# Mutating an antibody Fv against a ClpX-type ZB domain-containing protein

The site on this bacterial ClpX-type ZB domain-containing protein is a largely helical surface crowded with glutamates and aspartates, with a few hydrophobic side chains among them. Carboxylates are costly to pull out of water, so a binder has to compensate for those it covers. Every gain or loss in binding described here, like every structure, is a computational prediction that no measurement has checked.

Target: MKSREEVVEEMQKVVAQMKIDDINDNPDSENEYFQCDACGQDACLAGSIQYGHYRLCNDCVLLAEVGFELKQLNNIEELIDKMEDKRLEADCEFLRRQESSQKN

Starting Fv: VH: QITLKESGPTLVKPTQTLTLTCTFSGFSESIDNPAISWIRQPPGKALEWLALILSSDFVLNNPSLKSRLTVTKDTSKNQVVLTMTNMDPVDTATYYCARRGAKGRFDYWGQGTLVTVSS VL: DIQMTQSPSSLSTSVGDRVTITCRASQGINNYLAWYQQKPGKAPKLLIYEASYLQSGVASRFSGSGSGTDFTFTISSLQPEDVATYFCQQGYSFPLTFGQGTKLEIK

Structure prediction before any mutation:
């Protein structure tokens, strides 16, 4: 059984190469953008993958594929849920800090 | 099999504090510390969202009830606890816990527990 | 807060009829809309998520459409077991809010 670190390192290579291959096959893919369904960031189509009706950017594809390989994800919705929770918490912390500034 | 179940008192007197427990099971251990919401429904009326506790234990409360609500999670027991102070007859409702999924949907619900607030 | 307004509040139709229920949000909610079925004494059951996607295990006669502020829920051919209250819910902005419900009955 490969260690977590070995799985991550190997998957980083595979996922990064997929992006390079996409650019080589279609150079326009590096300049066409979409909003990632996992992290919410704008990202280029190169190296993205569609999981059901969700499309994930290259960075989030890495998170998904590592999670599947380590059997830490049963489906993509689990990653989507976790990433949305993280964004929600960050947004709430940002607004809370702004309220403190205005009060001062 | 994913399940949620509410437990606690079914009768509470006005001004008392309600404590309800949601026990959840069947979620994946490796990534699944579920985001749990408390939602209530007065008899014959619309559902009202009360609170959400995220996997990080960060809590959002409905602003209309914020001063009355406390939500905590005990991950070791797979429990989420709602505490609601100063109960009033208008708080009579069925109380549910539900799992919040992506885009704010609630895909798993407990059976609900009716809490009656009466003298 | 985002108010969710359903129409109609109640509906009585025949088995086999097409049923249409609408939901309007007071502000744009993109596709962050869910539809639920609730039978008396039971917890809500998720039918449609992200405005138009069918939840696993839900019959194909149920569907949803719309984005932004105007949403439609449809039962293509009403069955006896579909007698229930149906309601929408926005997942876009806190506090999360629900429609008041549409009570569906068979004549």
């Amino acid at each position: 059984m490969k260690s977590r670190e070995e799985v991550v390192e190997e998957m980083q290579k595979v996922v990064a190469q997929m992006k390079i291959d996409d650019i080589n096959d279609n150079p326009d893919s590096e300049n066409e953008y979409f909003q990632c369904d996992a992290c919410g960031q704008d990202a280029c189509l190169a190296g993205s993958i569609q999981y059901g009706h969700y499309r994930l950017c290259n960075d989030c594809v890495l998170l998904a594929e590592v999670g599947f390989e380590l059997k830490q994800l049963n489906n993509i919705e689990e990653l989507i849920d976790k990433m949305e929770d993280k964004r929600l918490e960050a947004d709430c912390e940002f607004l809370r800090r702004q309220e403190s500034s205005q009060k001062n | 099999q994913i399940t949620l179940k509410e437990s606690g008192p079914t009768l509470v007197k006005p001004t008392q504090t309600l404590t309800l427990t949601c026990t959840f099971s069947g979620f994946s251990e490796s990534i699944d510390n579920p985001a749990i919401s408390w939602i209530r429904q007065p008899p014959g009326k619309a559902l009202e969202w009360l609170a959400l506790i995220l996997s990080s234990d960060f809590v959002l409360n409905n602003p209309s009830l914020k001063s009355r609500l406390t939500v905590t999670k005990d991950t070791s027991k797979n429990q989420v606890v709602l505490t609601m102070t100063n109960m009033d007859p208008v708080d009579t409702a069925t109380y549910y816990c539900a799992r919040r999924g992506a885009k704010g949907r609630f895909d798993y619900w407990g059976q609900g527990t009716l809490v009656t607030v009466s003298s | 807060d985002i108010q969710m307004t359903q129409s109609p509040s109640s509906l009585s139709t025949s088995v086999g009829d097409r049923v249409t229920i609408t939901c309007r949000a007071s502000q744009g909610i993109n596709n962050y809309l869910a539809w639920y079925q609730q039978k008396p004494g039971k917890a809500p059951k998720l039918l449609i998520y992200e405005a138009s996607y069918l939840q696993s295990g839900v019959a194909s006669r149920f569907s949803g459409s719309g984005s932004g502020t105007d949403f439609t829920f449809t039962i293509s051919s009403l069955q006896p077991e579909d007698v229930a209250t149906y309601f929408c819910q926005q997942g876009y902005s806190f506090p999360l809010t629900f429609g008041q419900g549409t009570k569906l009955e068979i004549k």

Numbering is sequential along each chain, and antibody residues are labelled heavy or light. Each trial is compared with the parent sequence, the best design up to that point.

## Trial 1: light Y49R

Mutating Y to R at light position 49 is predicted to be deleterious. This framework tyrosine only grazes target H53 and Y54, and the variant cannot be placed reliably, so contacts do not explain the loss.

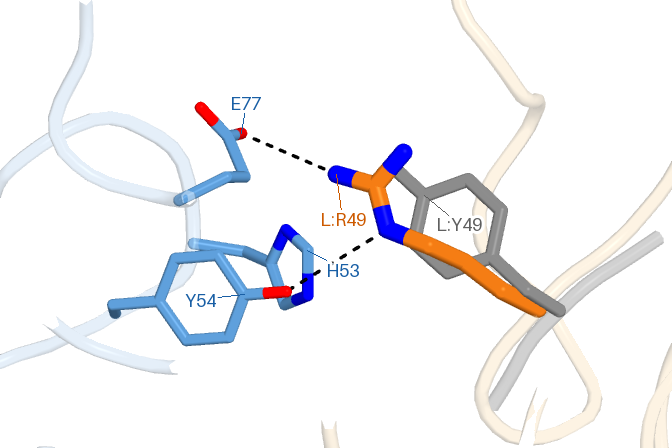
Light Y49R is shown near target H53, Y54 and E77, with the old side chain gray, the new one orange and target residues blue. Here and below, any dashes link polar atoms that lie close in one sampled model; the text follows the consensus of the predictions, so the two can differ.

## Trial 2: heavy G104Y

G to Y at heavy position 104 is expected to enhance affinity and enters the parent sequence. The CDR-H3 glycine has no stable contact, whereas tyrosine hydrogen-bonds to the target E84 backbone and rests against L88, probably filling unused space. Nearby, heavy R105 gains a salt bridge to target E77, while heavy R99 loses one to D81.

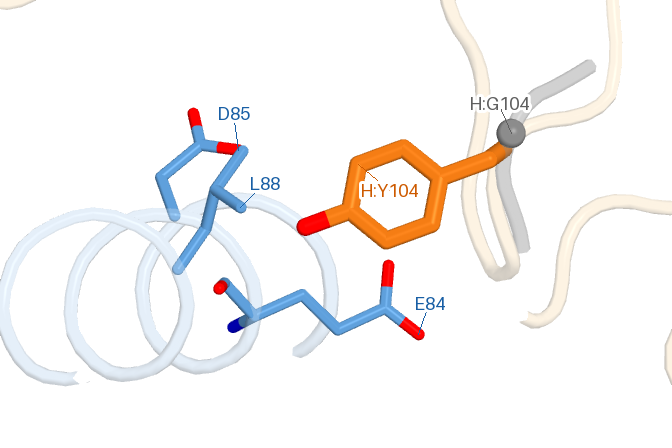
Heavy G104Y is shown with target E84, D85 and L88.

## Trial 3: heavy S30T and L52T

With S to T at heavy position 30 and L to T at heavy position 52, predicted affinity is much lower. The serine has no lasting contact and the leucine just reaches target L88. Without a dependable model of the variant complex, the cause stays open.

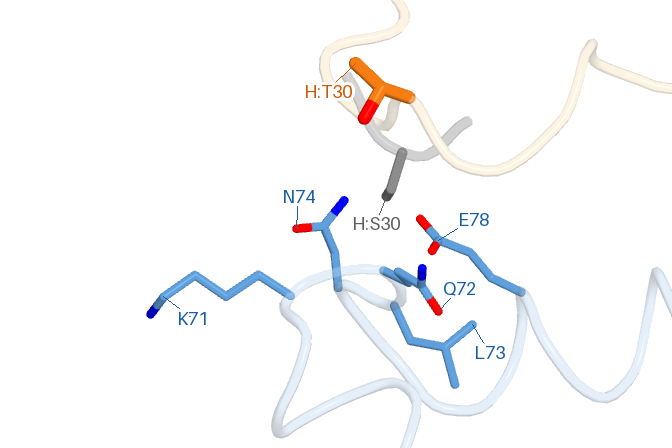
Heavy S30T is shown with target Q72, L73, N74 and E78.

## Trial 4: heavy S30I and L52W

S to I at heavy position 30 plus L to W at heavy position 52 is predicted to be strongly deleterious. Again, no trustworthy binding mode emerges. Heavy L52 may support CDR-H2 despite its slight target contact, but neither trial isolates it.

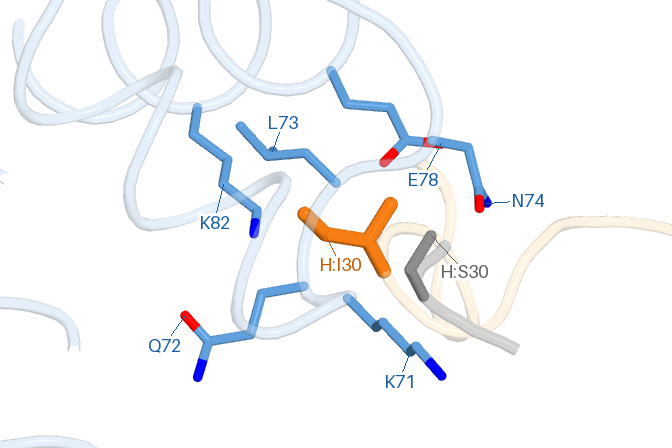
Heavy S30I is overlaid on the parent's pose near target Q72, N74 and E78.

## Trial 5: heavy R105K and light Y49W

Combining R to K at heavy position 105 with Y to W at light position 49 is expected to reduce affinity sharply. Lysine keeps the salt bridge to target E77, tryptophan keeps the packing against H53, and both add contacts with Y54. However, light E50 and heavy Y104 lose their hydrogen bonds to target Y54 and E84, respectively, suggesting that the new contacts displace better ones.

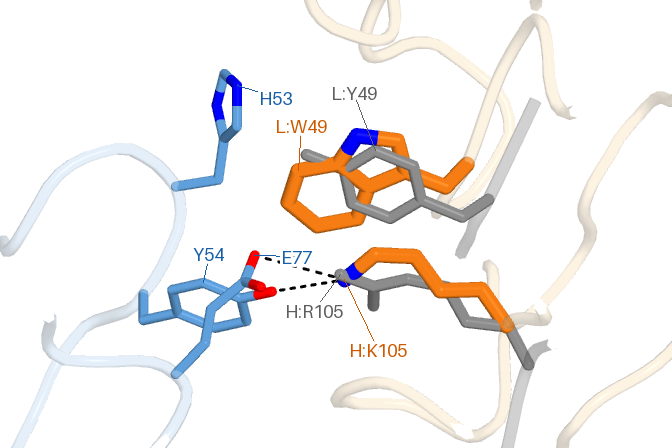
Light Y49W and heavy R105K appear with target H53, Y54 and E77.

## Trial 6: heavy G101S

G to S at heavy position 101 is predicted to be neutral, so the parent sequence stands. Glycine skims target D81, while serine hydrogen-bonds to E77, perhaps only repaying the cost of shedding water.

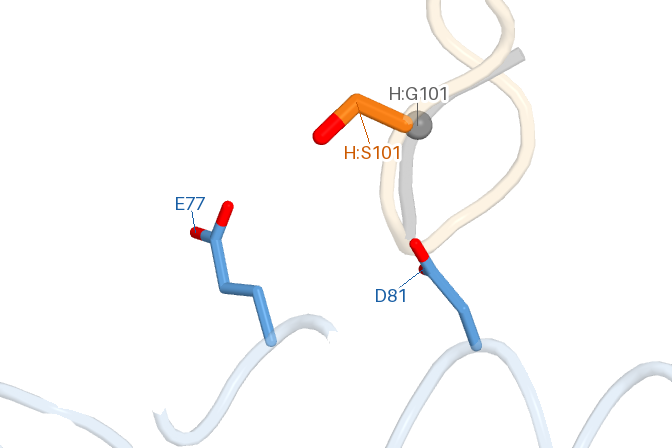
Heavy G101S is shown with target E77 and D81.

## Trial 7: light Y49N

Predicted affinity is about the same with Y to N at light position 49, which is not kept. Packing against target H53 fades, possibly offset by new contacts from heavy A102 to target E77 and heavy K103 to target D37.

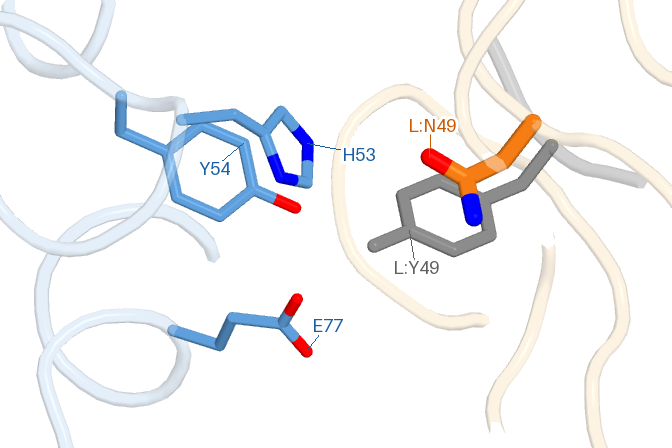
Light Y49N is shown with target H53, Y54 and E77.

## Trial 8: heavy S28Y and A102D

S to Y at heavy position 28 with A to D at heavy position 102 is expected to reduce affinity greatly. The serine has no regular partner, and the alanine backbone hydrogen-bonds to target D81. The variant's placement is uncertain, so repulsion between the aspartates is only a plausible guess.

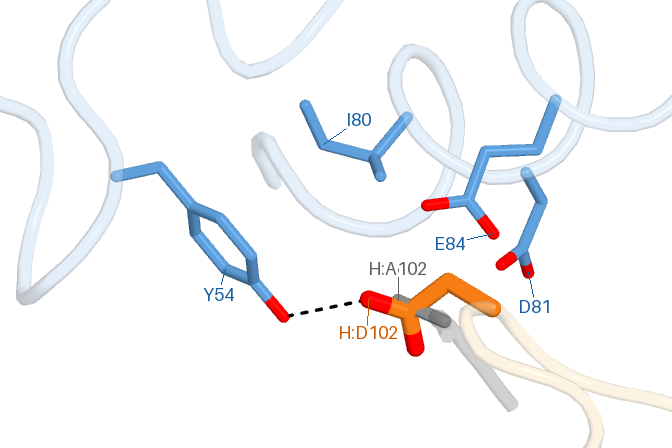
Heavy A102D is shown with target Y54, I80, D81 and E84.

## Trial 9: heavy S30T and K103R

S to T at heavy position 30 with K to R at heavy position 103 is predicted to be beneficial, and both are carried forward. Unlike serine, threonine nestles against target Q72, L73 and N74 and hydrogen-bonds to N74 and E78. Arginine retains lysine's bonds to target E84 and also engages the D37 side chain and backbone, as its broad guanidinium group allows, despite lying near target R87.

Either mutation could drive the gain. Threonine's presence here does point to heavy L52T as the likelier problem in trial 3.

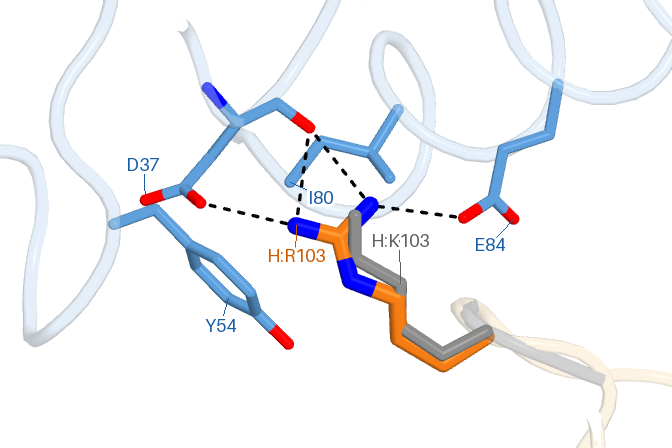
Heavy K103R is shown with target D37, Y54, I80 and E84.

## Trial 10: heavy A102D and light E50Q

With A to D at heavy position 102 and E to Q at light position 50, predicted affinity is far lower. Aspartate gains a hydrogen bond to target Y54 but puts negative charge beside D81, a likely penalty consistent with trial 8. Glutamine keeps the bond to target Y54 and loses that to H53, so both mutations may contribute.

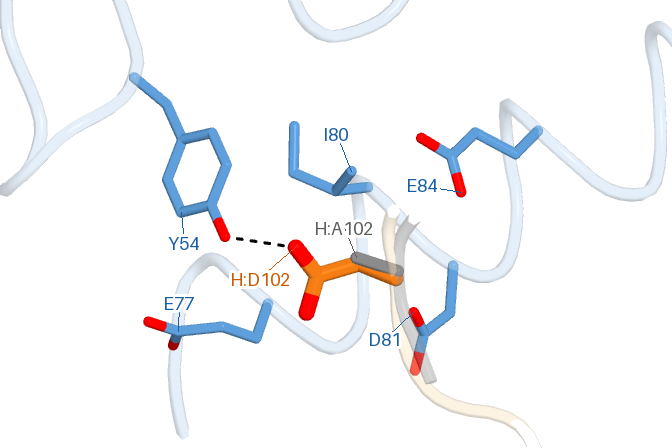
Heavy A102D appears with target Y54, E77, I80 and D81.

## Trial 11: heavy R103V and light F94M

R to V at heavy position 103 plus F to M at light position 94 is predicted to be highly deleterious. The new contacts cannot be modelled with confidence, but valine cannot replace the salt bridges to target D37 and E84, and the ring against L88 is also gone.

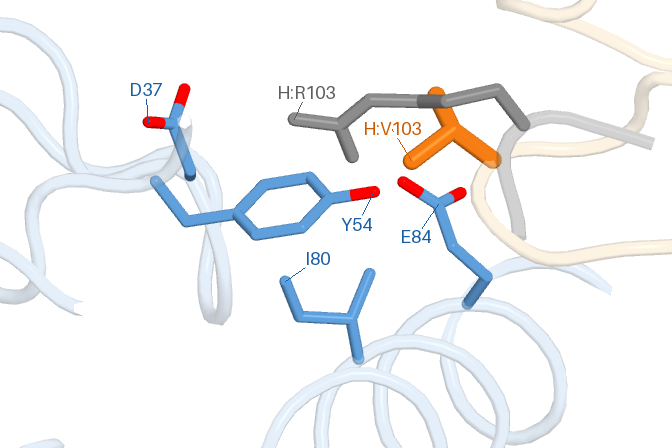
Heavy R103V is shown with target D37, Y54, I80 and E84.

## Trial 12: heavy F58N

F to N at heavy position 58 is expected to reduce affinity. The CDR-H2 phenylalanine lies against target E89 and C92, whereas the smaller, polar asparagine hardly reaches E89. Nonpolar coverage appears to matter even on this acidic helix.

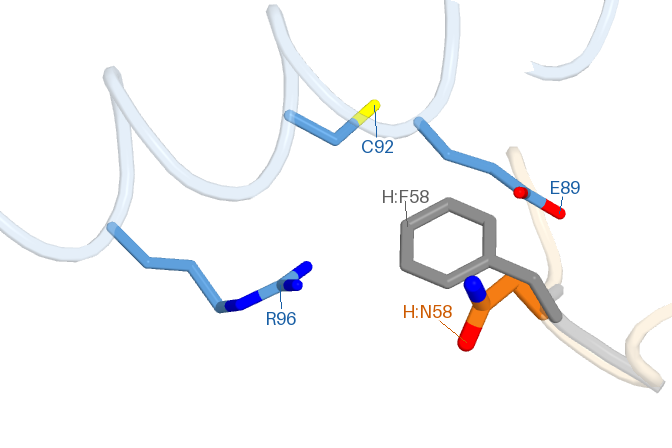
Heavy F58N is shown with target E89, C92 and R96.

## Trial 13: heavy Y104P and light Y49L

For Y to P at heavy position 104 with Y to L at light position 49, predicted affinity is lower. Proline gives up the contacts with target E84 and L88, and leucine loosens the packing against H53. Since asparagine is tolerated at light position 49, proline is the likelier cause.

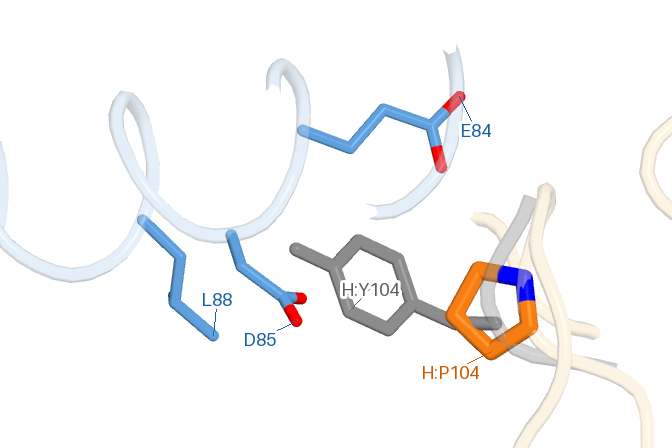
Heavy Y104P is shown with target E84, D85 and L88.

## Trial 14: heavy Y104V and light F94V

Y to V at heavy position 104 and F to V at light position 94 are together expected to reduce affinity severely. Both parent rings cover target L88. The heavy valine contacts only target E84 and the light valine merely brushes L95, so the pair probably dismantles a shared hydrophobic patch.

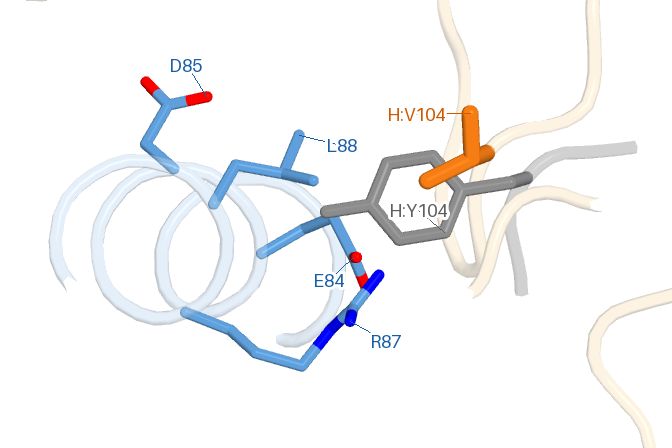
Heavy Y104V is shown with target E84, D85, R87 and L88.

## Trial 15: heavy R100K and A102P

With R to K at heavy position 100 and A to P at heavy position 102, predicted affinity is higher, and both join the parent sequence. Lysine keeps the salt bridges to target D81 and D85 but drops that to E84. Proline trades alanine's backbone hydrogen bond to target D81 for packing against E77 and D81. It may also stiffen CDR-H3 in a suitable shape, though the two effects cannot be separated.

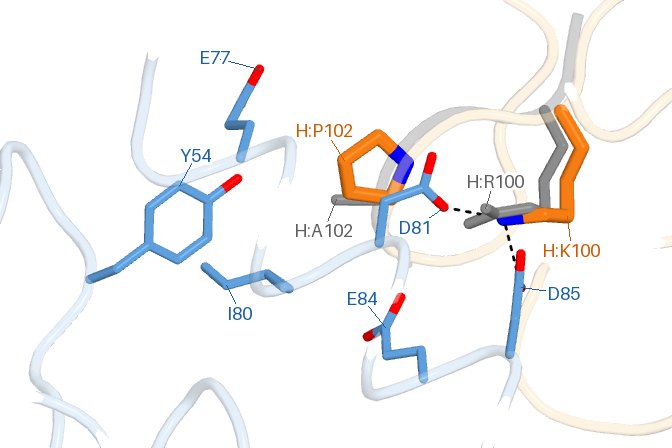
Heavy A102P and R100K appear with target E77, D81, E84 and D85.

## Trial 16: light Y49F and Y53F

Y to F at both light positions 49 and 53 is predicted to be neutral and is not adopted. Light F53 still leans on target H53, while light F49 makes only glancing contact. Neither hydroxyl seems essential.

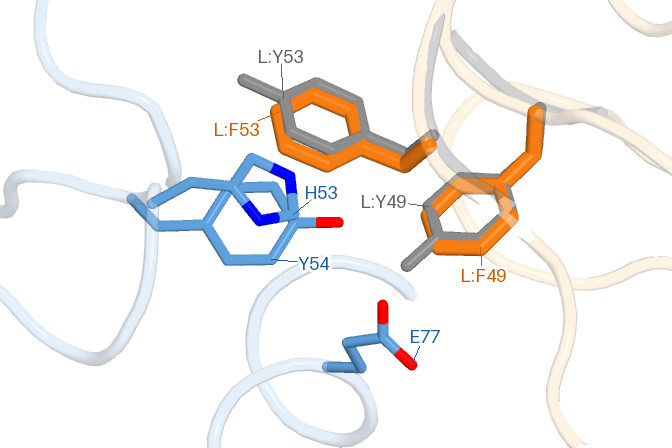
Light Y49F and Y53F appear with target H53, Y54 and E77.

## Trial 17: heavy L60Y and light E50Y

L to Y at heavy position 60 with E to Y at light position 50 is predicted to be deleterious. Packing at heavy position 60 shifts from target L88 to C92, and light position 50 loses its hydrogen bonds to target H53 and Y54. These changes may outweigh any relief from removing a negative charge near target E77.

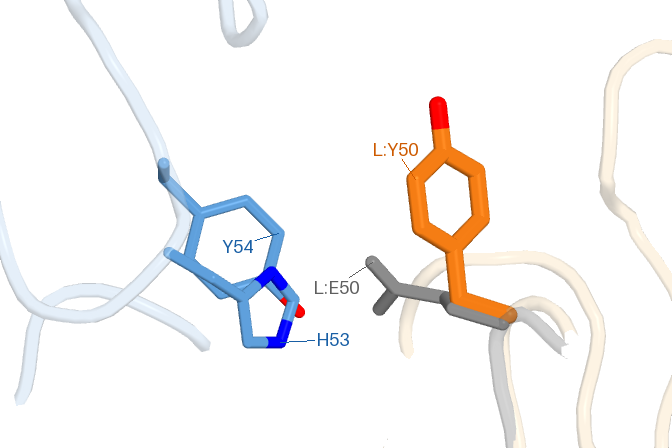
Light E50Y is shown with target H53 and Y54.

## Trial 18: heavy I31E and light Y32F

I to E at heavy position 31 with Y to F at light position 32 leaves predicted affinity about level, and neither is kept. Glutamate preserves isoleucine's packing against target E78, and either light-chain ring only grazes E84. The contacts do not explain why the added like charge is tolerated.

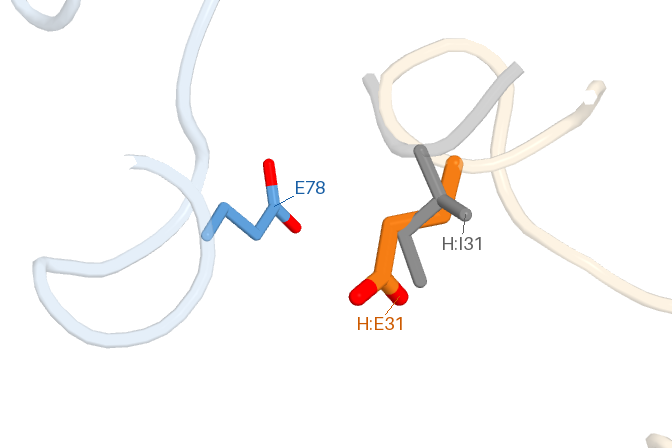
Heavy I31E is shown with target E78.

## What this target wants from a binder

The best design comes from trial 15 and carries heavy S30T, R100K, A102P, K103R and G104Y. Its interface is modelled confidently, and its predicted affinity is far higher than the starting Fv's.

Final Fv: VH: QITLKESGPTLVKPTQTLTLTCTFSGFSETIDNPAISWIRQPPGKALEWLALILSSDFVLNNPSLKSRLTVTKDTSKNQVVLTMTNMDPVDTATYYCARKGPRYRFDYWGQGTLVTVSS VL: DIQMTQSPSSLSTSVGDRVTITCRASQGINNYLAWYQQKPGKAPKLLIYEASYLQSGVASRFSGSGSGTDFTFTISSLQPEDVATYFCQQGYSFPLTFGQGTKLEIK

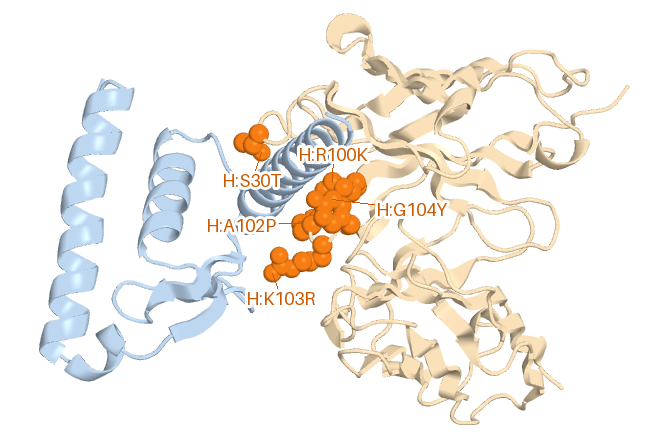
The final complex shows the target in pale blue and the binder in pale orange, with side chains that differ from the start as orange spheres.

The predictions favor a positively charged CDR-H3: heavy K100 facing target D81 and D85, heavy R103 facing D37 and E84, and heavy R105 facing E77, with an uncharged proline at heavy position 102. They also favor hydrophobic coverage, with heavy Y104, heavy L60 and light F94 around target L88, and heavy F58 over E89 and C92. Hydrogen bonds from heavy T30 to target N74 and E78, and from light E50 to target H53 and Y54, round out the interface.

They disfavor asparagine at heavy position 58 and arginine at light position 49, so positive charge does not help everywhere. On the less direct evidence of paired mutations, they also argue against aspartate at heavy position 102, replacing heavy L52 or light E50, and removing the rings around target L88.